Scientist: The target is an Hpt domain-containing protein from an Arthrobacter species: MTVASAENRRFVDAAVLQAFENEIGDPVIAREFVRDFVGVWADRYEKLATAVARRDRAAALDAVLSIKITSLMLGAALLAELASDLEDLIRQSDMDGAIAGMPHLLLCGNQTVEVLRNEQL

The starting minibinder, 67 residues long, is: KEREERRKRKLEKKMRIFKYAQKILEKNLDEEEEEEDEDDEDEEEEKEKLKIIRLDFLLFIFIRLAQ

Computed backbone of the complex, before any changes:
């Protein structure tokens, strides 16, 4: 895939990320939060995957909301959408559906953090 | 102590991240629980669970910011 203009698809919405940075008012602190998001992604995914695999609805809901809200804060709209889809399944106690959705979440999250790493760090 | 003043300013900026996260979370909750004025005991229990989840999420954010 060429630079961001080729597909018009973005894993990170620059306008939303700019709004986050403006709200914080300190670019060093905002960048550190982005770096932390990138660095903990694997742990956040694993926390969710473990909760879903053991059918722990409360733990899964906690983990997926953490992913969803931080994704929304940084403009990771695709990741937030997938997290929201999983959240709905978990609230319905459809843990088989949640298990089925985990690989897609992982792929999207990996791509999202790669974009953040390359463009914001 | 000038270190205390610098630490205080840094904490204030990190609290802005907490407030923004809370704002996003509250907006998301309002869209899903628009019938909050109802006297539904099951709804109240679900709101308590969401409060606990919010506290864990905010603590995670605060711990990361403290580094």
């Amino acid at each position: 895939m060429t630079v961001a203009s080729a597909e018009n698809r973005r894993f990170v919405d620059a306008a939303v990320l700019q709004a986050f940075e403006n709200e914080i008012g300190d670019p060093v602190i905002a960048r550190e939060f982005v770096r932390d998001f990138v660095g903990v992604w694997a742990d956040r995914y694993e926390k969710l995957a473990t909760a879903v695999a053991r059918r722990d609805r409360a733990a899964a809901l906690d983990a997926v909301l953490s992913i969803k809200i931080t994704s929304l804060m940084l403009g990771a709209a695709l990741l937030a959408e997938l997290a929201s889809d999983l959240e709905d399944l978990i609230r319905q106690s459809d843990m088989d559906g949640a298990i089925a959705g985990m690989p897609h979440l992982l792929l999207c999250g990996n791509q999202t953090v790669e974009v953040l790493r390359n463009e914001q760090l | 102590k000038e270190r205390e003043e610098r630490r205080k300013r840094k904490l204030e900026k990190k609290m802005r991240i907490f407030k923004y996260a809370q704002k996003i979370l509250e907006k998301n909750l309002d869209e899903e629980e628009e019938e909050e004025d109802e006297d539904d005991e099951d709804e109240e229990e679900e709101k308590e669970k969401l409060k606990i989840i919010r506290l864990d999420f905010l603590l995670f954010i605060f711990i990361r910011l403290a580094q």

What is the site like?

Colleague: It is a largely helical surface, with hydrophobic target residues such as Phe20, Ile24, Phe33, Leu65, Ile69 and Met73, and charged ones such as Asp62, Lys68 and Arg91. All structures and binding effects here are computed, not measured. The starting binder, our first reference, has no reliable placement.

Scientist: Does the I17M mutant bind less well than the reference?

Colleague: Yes, it is predicted to. Neither isoleucine nor methionine at this first-helix position gives a dependable pose, so contacts cannot explain why.

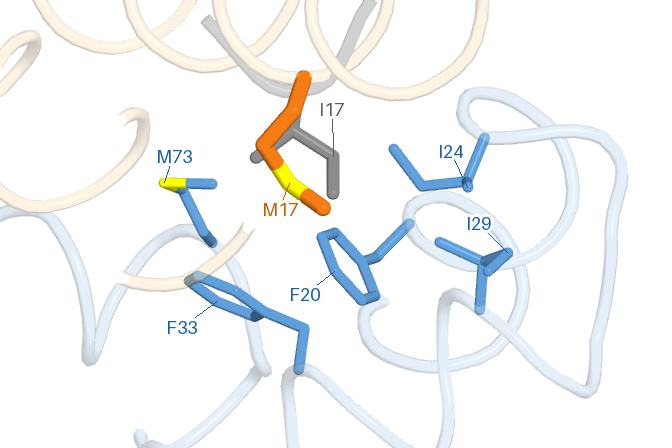
I17M near target Phe20, Ile24 and Phe33, with the old side chain gray, the new one orange and target residues blue. Throughout, dashed lines are the polar contacts of just the one model drawn; the text follows the consensus of the predictions, so the two can differ.

Scientist: Were the binder to carry K13A, how would it fare?

Colleague: Likely better, and this becomes the reference. A credible pose emerges, with Ala13 in the first helix against target Ile29. Removing a long, charged side chain may let the helix settle there.

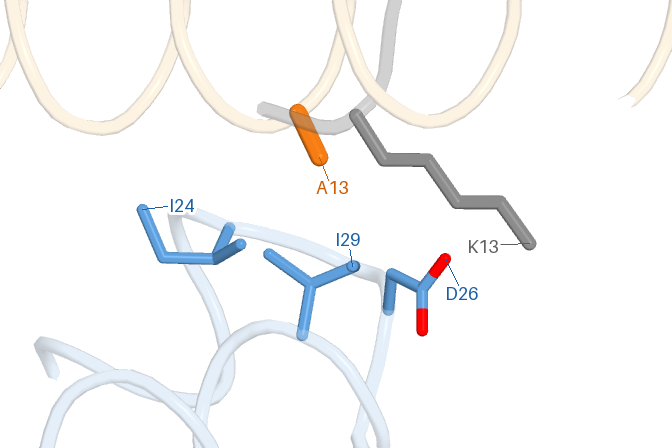
K13A with target Ile24, Asp26 and Ile29.

Scientist: How does L25A compare in affinity?

Colleague: It is predicted to match the reference closely, and is not kept. Both leucine and alanine touch target Ile69 from the first helix, so the extra bulk seems dispensable at this stage.

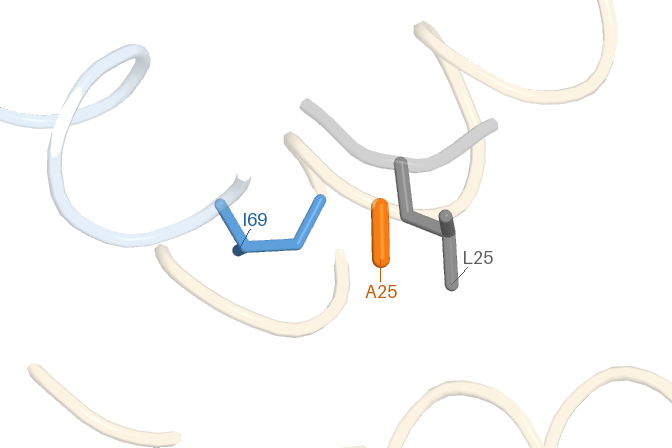
L25A with target Ile69.

Scientist: Do I24V, E46T and D56R together weaken binding?

Colleague: No, predicted binding is far better, and all three carry forward. Binder Val24 keeps isoleucine's contacts with target Leu72 and Met73 and adds Ile69. In the second helix, neither old acidic residue had a steady partner; now Thr46 grazes target Arg57, and Arg56 forms a salt bridge with target Asp62. Binder Glu32 also pairs with target Arg91. The chemistry looks complementary, but no single replacement can take the credit.

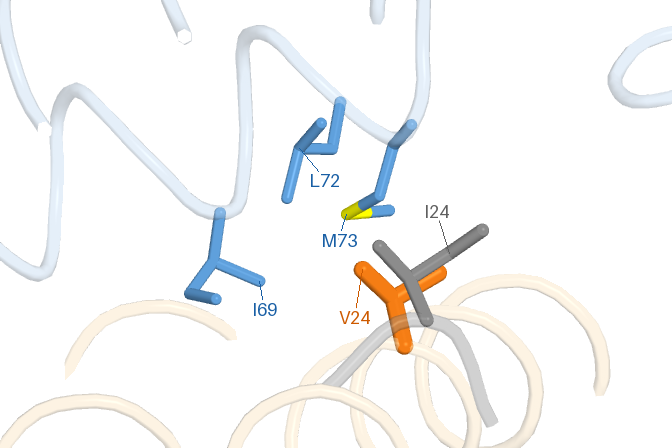
I24V with target Ile69, Leu72 and Met73.

Scientist: How would the binder fare with A13H?

Colleague: Likely far worse. Alanine nestles against target Asp26 and Ile29, whereas histidine leaves no trustworthy pose. Lysine gave none either, which suggests room for only a small residue.

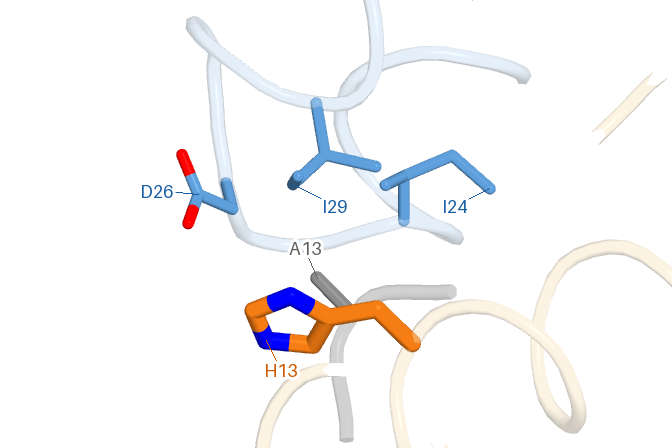
A13H with target Ile24, Asp26 and Ile29.

Scientist: How does F57Y compare with the reference?

Colleague: It falls far short in the predictions. Phe57, in the second helix, rests on target Ser66, Ile69 and Thr70. Tyrosine hydrogen-bonds to the Ser66 backbone and trades Thr70 for Leu65, while binder Leu25, Asn28 and Ile53 lose contacts. Accommodating the hydroxyl may shift the whole binder.

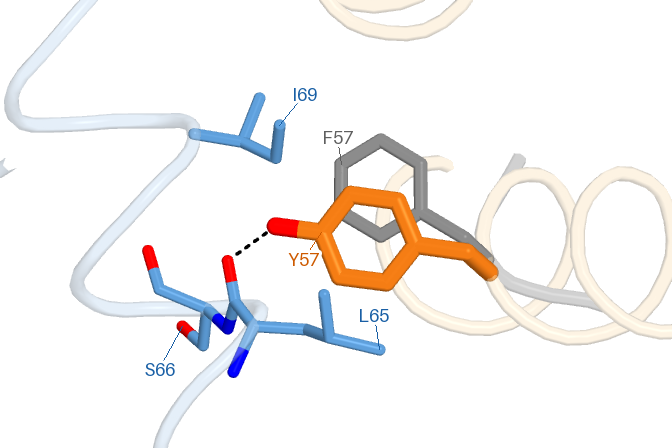
F57Y with target Leu65, Ser66 and Ile69, the old binder laid onto the new pose.

Scientist: Does I53Y bind less well?

Colleague: Yes, as modelled. Isoleucine, in the second helix, touches target Leu61, Asp62 and Leu65. Tyrosine keeps Leu61 and reaches Ala58 but loses the others, perhaps because its ring is too large to fit.

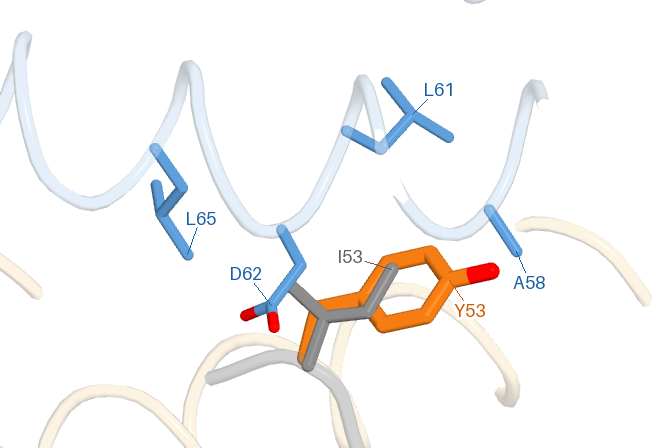
I53Y with target Ala58, Leu61, Asp62 and Leu65.

Scientist: What if the binder carried R16S, L50V and R54H?

Colleague: It would likely do worse. Ser16 still touches target Ile24 but loses arginine's hydrogen bond to that backbone, and Val50 hardly reaches target Arg91, which leucine lay against. His54 stays on target Leu65 and removes a like-charge encounter with Arg91. The losses may outweigh that relief, though the effects cannot be separated.

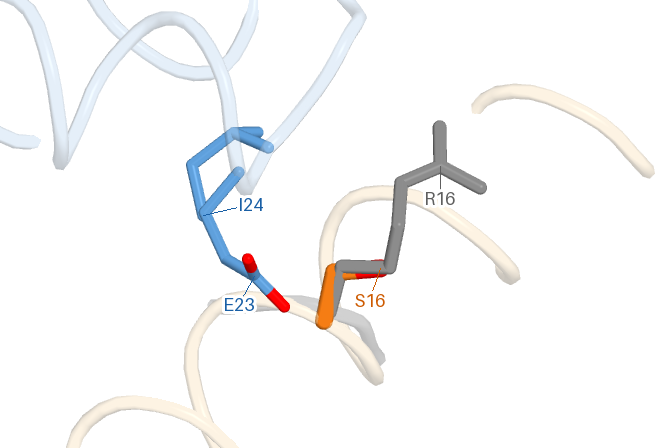
R16S with target Glu23 and Ile24.

Scientist: How does a mutant with R16M, V24M and F57K compare?

Colleague: Its predicted binding is far poorer, with no reliable pose. The replacements remove Arg16's hydrogen-bonding group, lengthen the side chain beside target Leu72 and Met73, and put a charge where a ring met target Ile69. Any of these could be responsible.

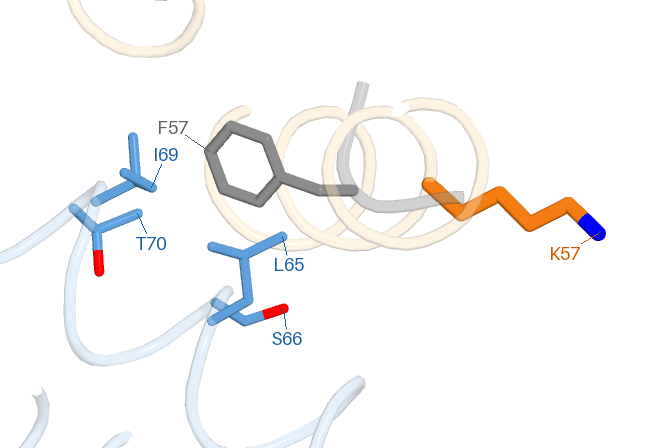
F57K with target Leu65, Ser66, Ile69 and Thr70, the mutant laid onto the earlier design's pose.

Scientist: Does Y20I weaken binding?

Colleague: No, it is predicted to bind about as well, and the reference stands. Isoleucine meets target Phe20, Glu23 and Met73 just as tyrosine does, so this first-helix position apparently needs no aromatic ring.

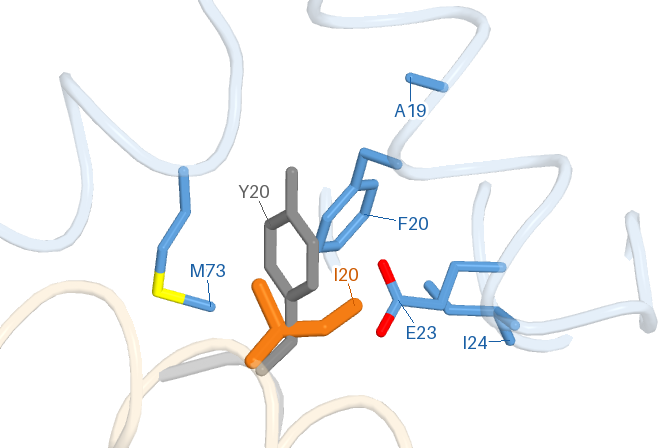
Y20I with target Phe20, Glu23 and Met73.

Scientist: How would the binder fare with I53E?

Colleague: Likely worse. Glutamate gives up isoleucine's contacts with target Leu61, Asp62 and Leu65 for a salt bridge to target Arg91, while binder Glu32 loses its own bridge there. A negative charge may sit badly near Asp62, and the new pairing seems merely to displace an old one.

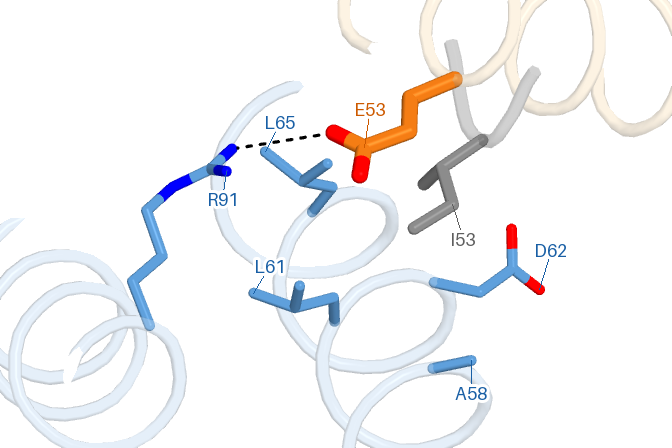
I53E with target Leu61, Asp62, Leu65 and Arg91.

Scientist: Where does K14W stand in affinity?

Colleague: Far below the reference, by prediction. Tryptophan keeps lysine's contact with target Ile29 and adds Phe33, but further along the first helix, binder Leu25, Asn28 and Glu32 lose contacts. The bulky ring may lever that helix out of position.

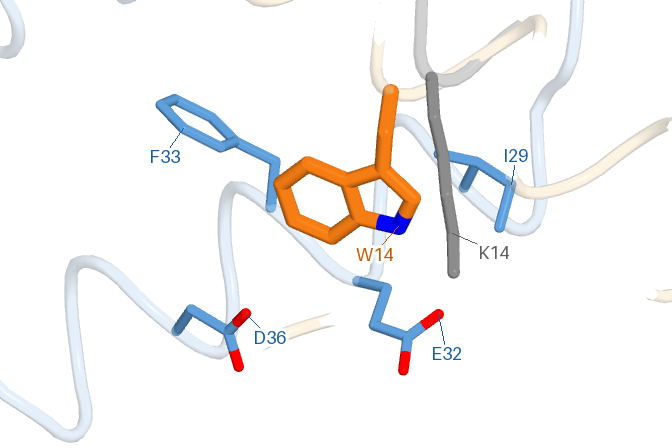
K14W with target Ile29 and Phe33.

Scientist: Does K49Q bind less well?

Colleague: No, it is predicted to bind better and becomes the reference. Lysine, in the second helix, had no lasting partner, and glutamine only brushes target Arg57. Shedding positive charge near an arginine may help, but the contacts explain little; binder Asn28 and Phe60 actually lose some.

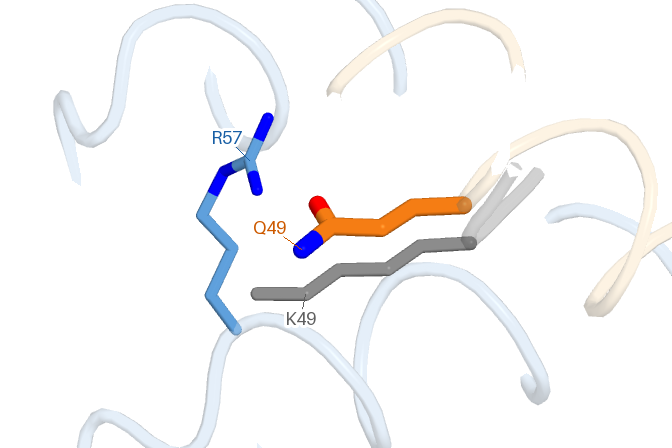
K49Q with target Arg57.

Scientist: Were the binder to carry A21T, how would it do?

Colleague: Likely far worse. Both residues touch target Met73 from the first helix, but with threonine, binder Ile17 loses target Phe20, even as binder Asn28 regains contacts. A branched side chain probably crowds this close approach.

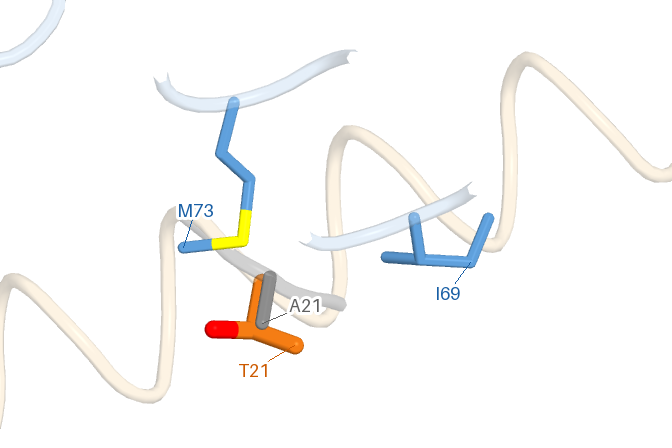
A21T with target Ile69 and Met73.

Scientist: And how does A21Q compare?

Colleague: It also falls far short in the predictions, with no credible pose. Like threonine, glutamine is larger and more polar than alanine, and either property could be unwelcome against target Met73.

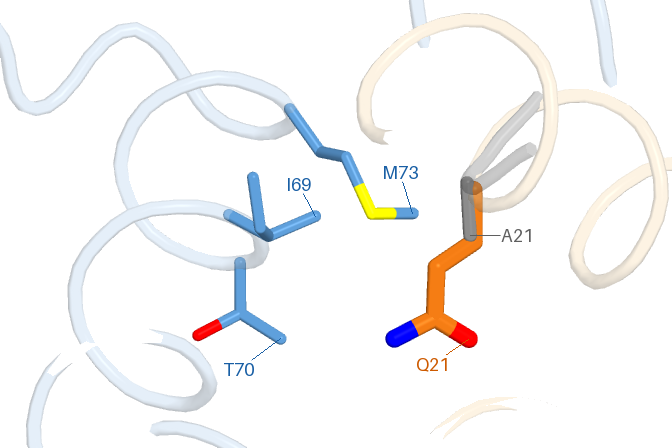
A21Q with target Ile69, Thr70 and Met73.

Scientist: Does E32D reduce binding?

Colleague: No, it is modelled as about equal and is not adopted. At the end of the first helix, glutamate bridges target Lys68 and Arg91. The shorter aspartate keeps only the Arg91 bridge and remains near like-charged target Glu87. Binder Asn28 now hydrogen-bonds to Lys68, which may compensate.

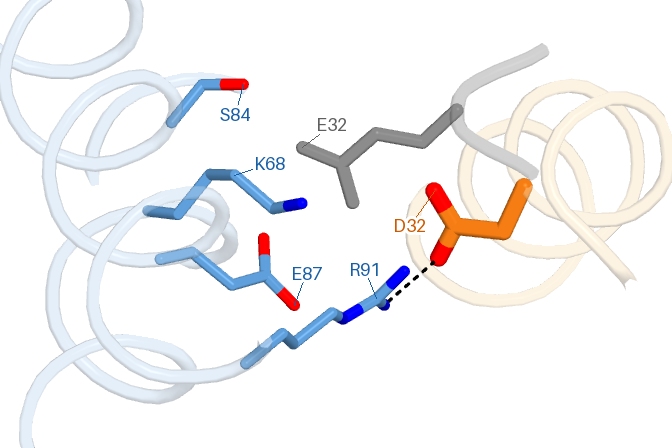
E32D with target Lys68, Glu87 and Arg91.

Scientist: How would the binder fare with I17F?

Colleague: Likely far worse. Phenylalanine keeps isoleucine's contacts with target Phe20, Ile24 and Phe33 and adds Met73, but binder Ala13 loses target Asp26 and binder Lys14 loses target Ile29. The ring may overfill the hydrophobic patch and lift its neighbours away.

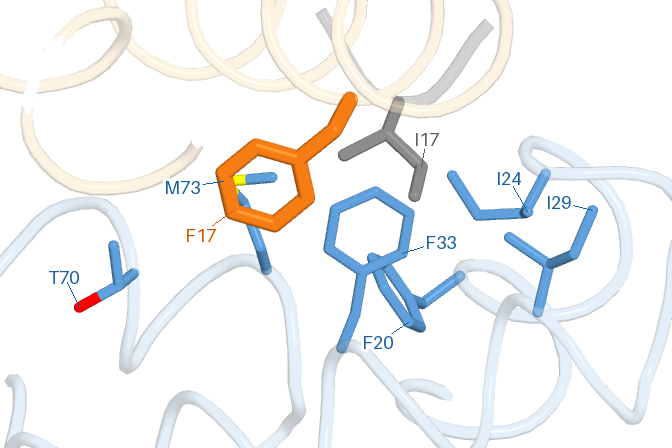
I17F with target Phe20, Ile24, Phe33 and Met73.

Scientist: How does I53S compare in affinity?

Colleague: It is predicted to outperform the reference and is kept. Serine gives up target Leu61 and Leu65 but hydrogen-bonds to Asp62, while binder Gln49 settles onto target Ala58 and Leu61. Given the tyrosine and glutamate results, a small, uncharged hydrogen-bond donor seems to suit this spot.

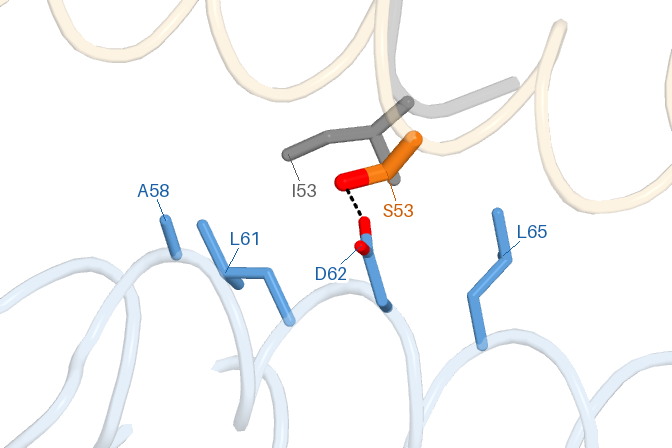
I53S with target Ala58, Leu61, Asp62 and Leu65.

Scientist: Which design is best overall?

Colleague: That one, carrying K13A, I24V, E46T, K49Q, I53S and D56R. It has a confidently modelled interface and is predicted to bind far better than the start. Its sequence is: KEREERRKRKLEAKMRIFKYAQKVLEKNLDEEEEEEDEDDEDEEETKEQLKISRLRFLLFIFIRLAQ

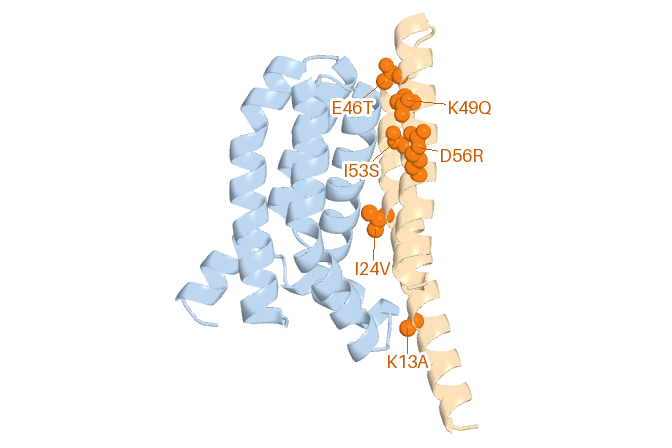
The final complex, with the target pale blue, the binder pale orange and side chains that differ from the start as orange spheres.

Scientist: So what does this target want from a binder?

Colleague: The predictions favor a closely fitted, mostly hydrophobic first helix: small alanines at 13 and 21, facing target Ile29 and Met73; isoleucine at 17, against target Phe20, Ile24 and Phe33; and a compact aliphatic residue at 24, against target Ile69, Leu72 and Met73. Binder positions 20, 25 and 32 tolerate the milder changes tried.

On the second helix they favor phenylalanine at 57 over target Ser66, Ile69 and Thr70, neutral glutamine at 49, and serine at 53 beside target Asp62. Binder Arg56 pairs with that aspartate, and Arg16 hydrogen-bonds to the target backbone, though neither was changed alone.

They disfavor extra bulk at binder positions 13, 14, 17 and 21, a hydroxyl on the ring at 57, and a large ring or negative charge at 53. A new contact is often a poor trade when others are lost with it.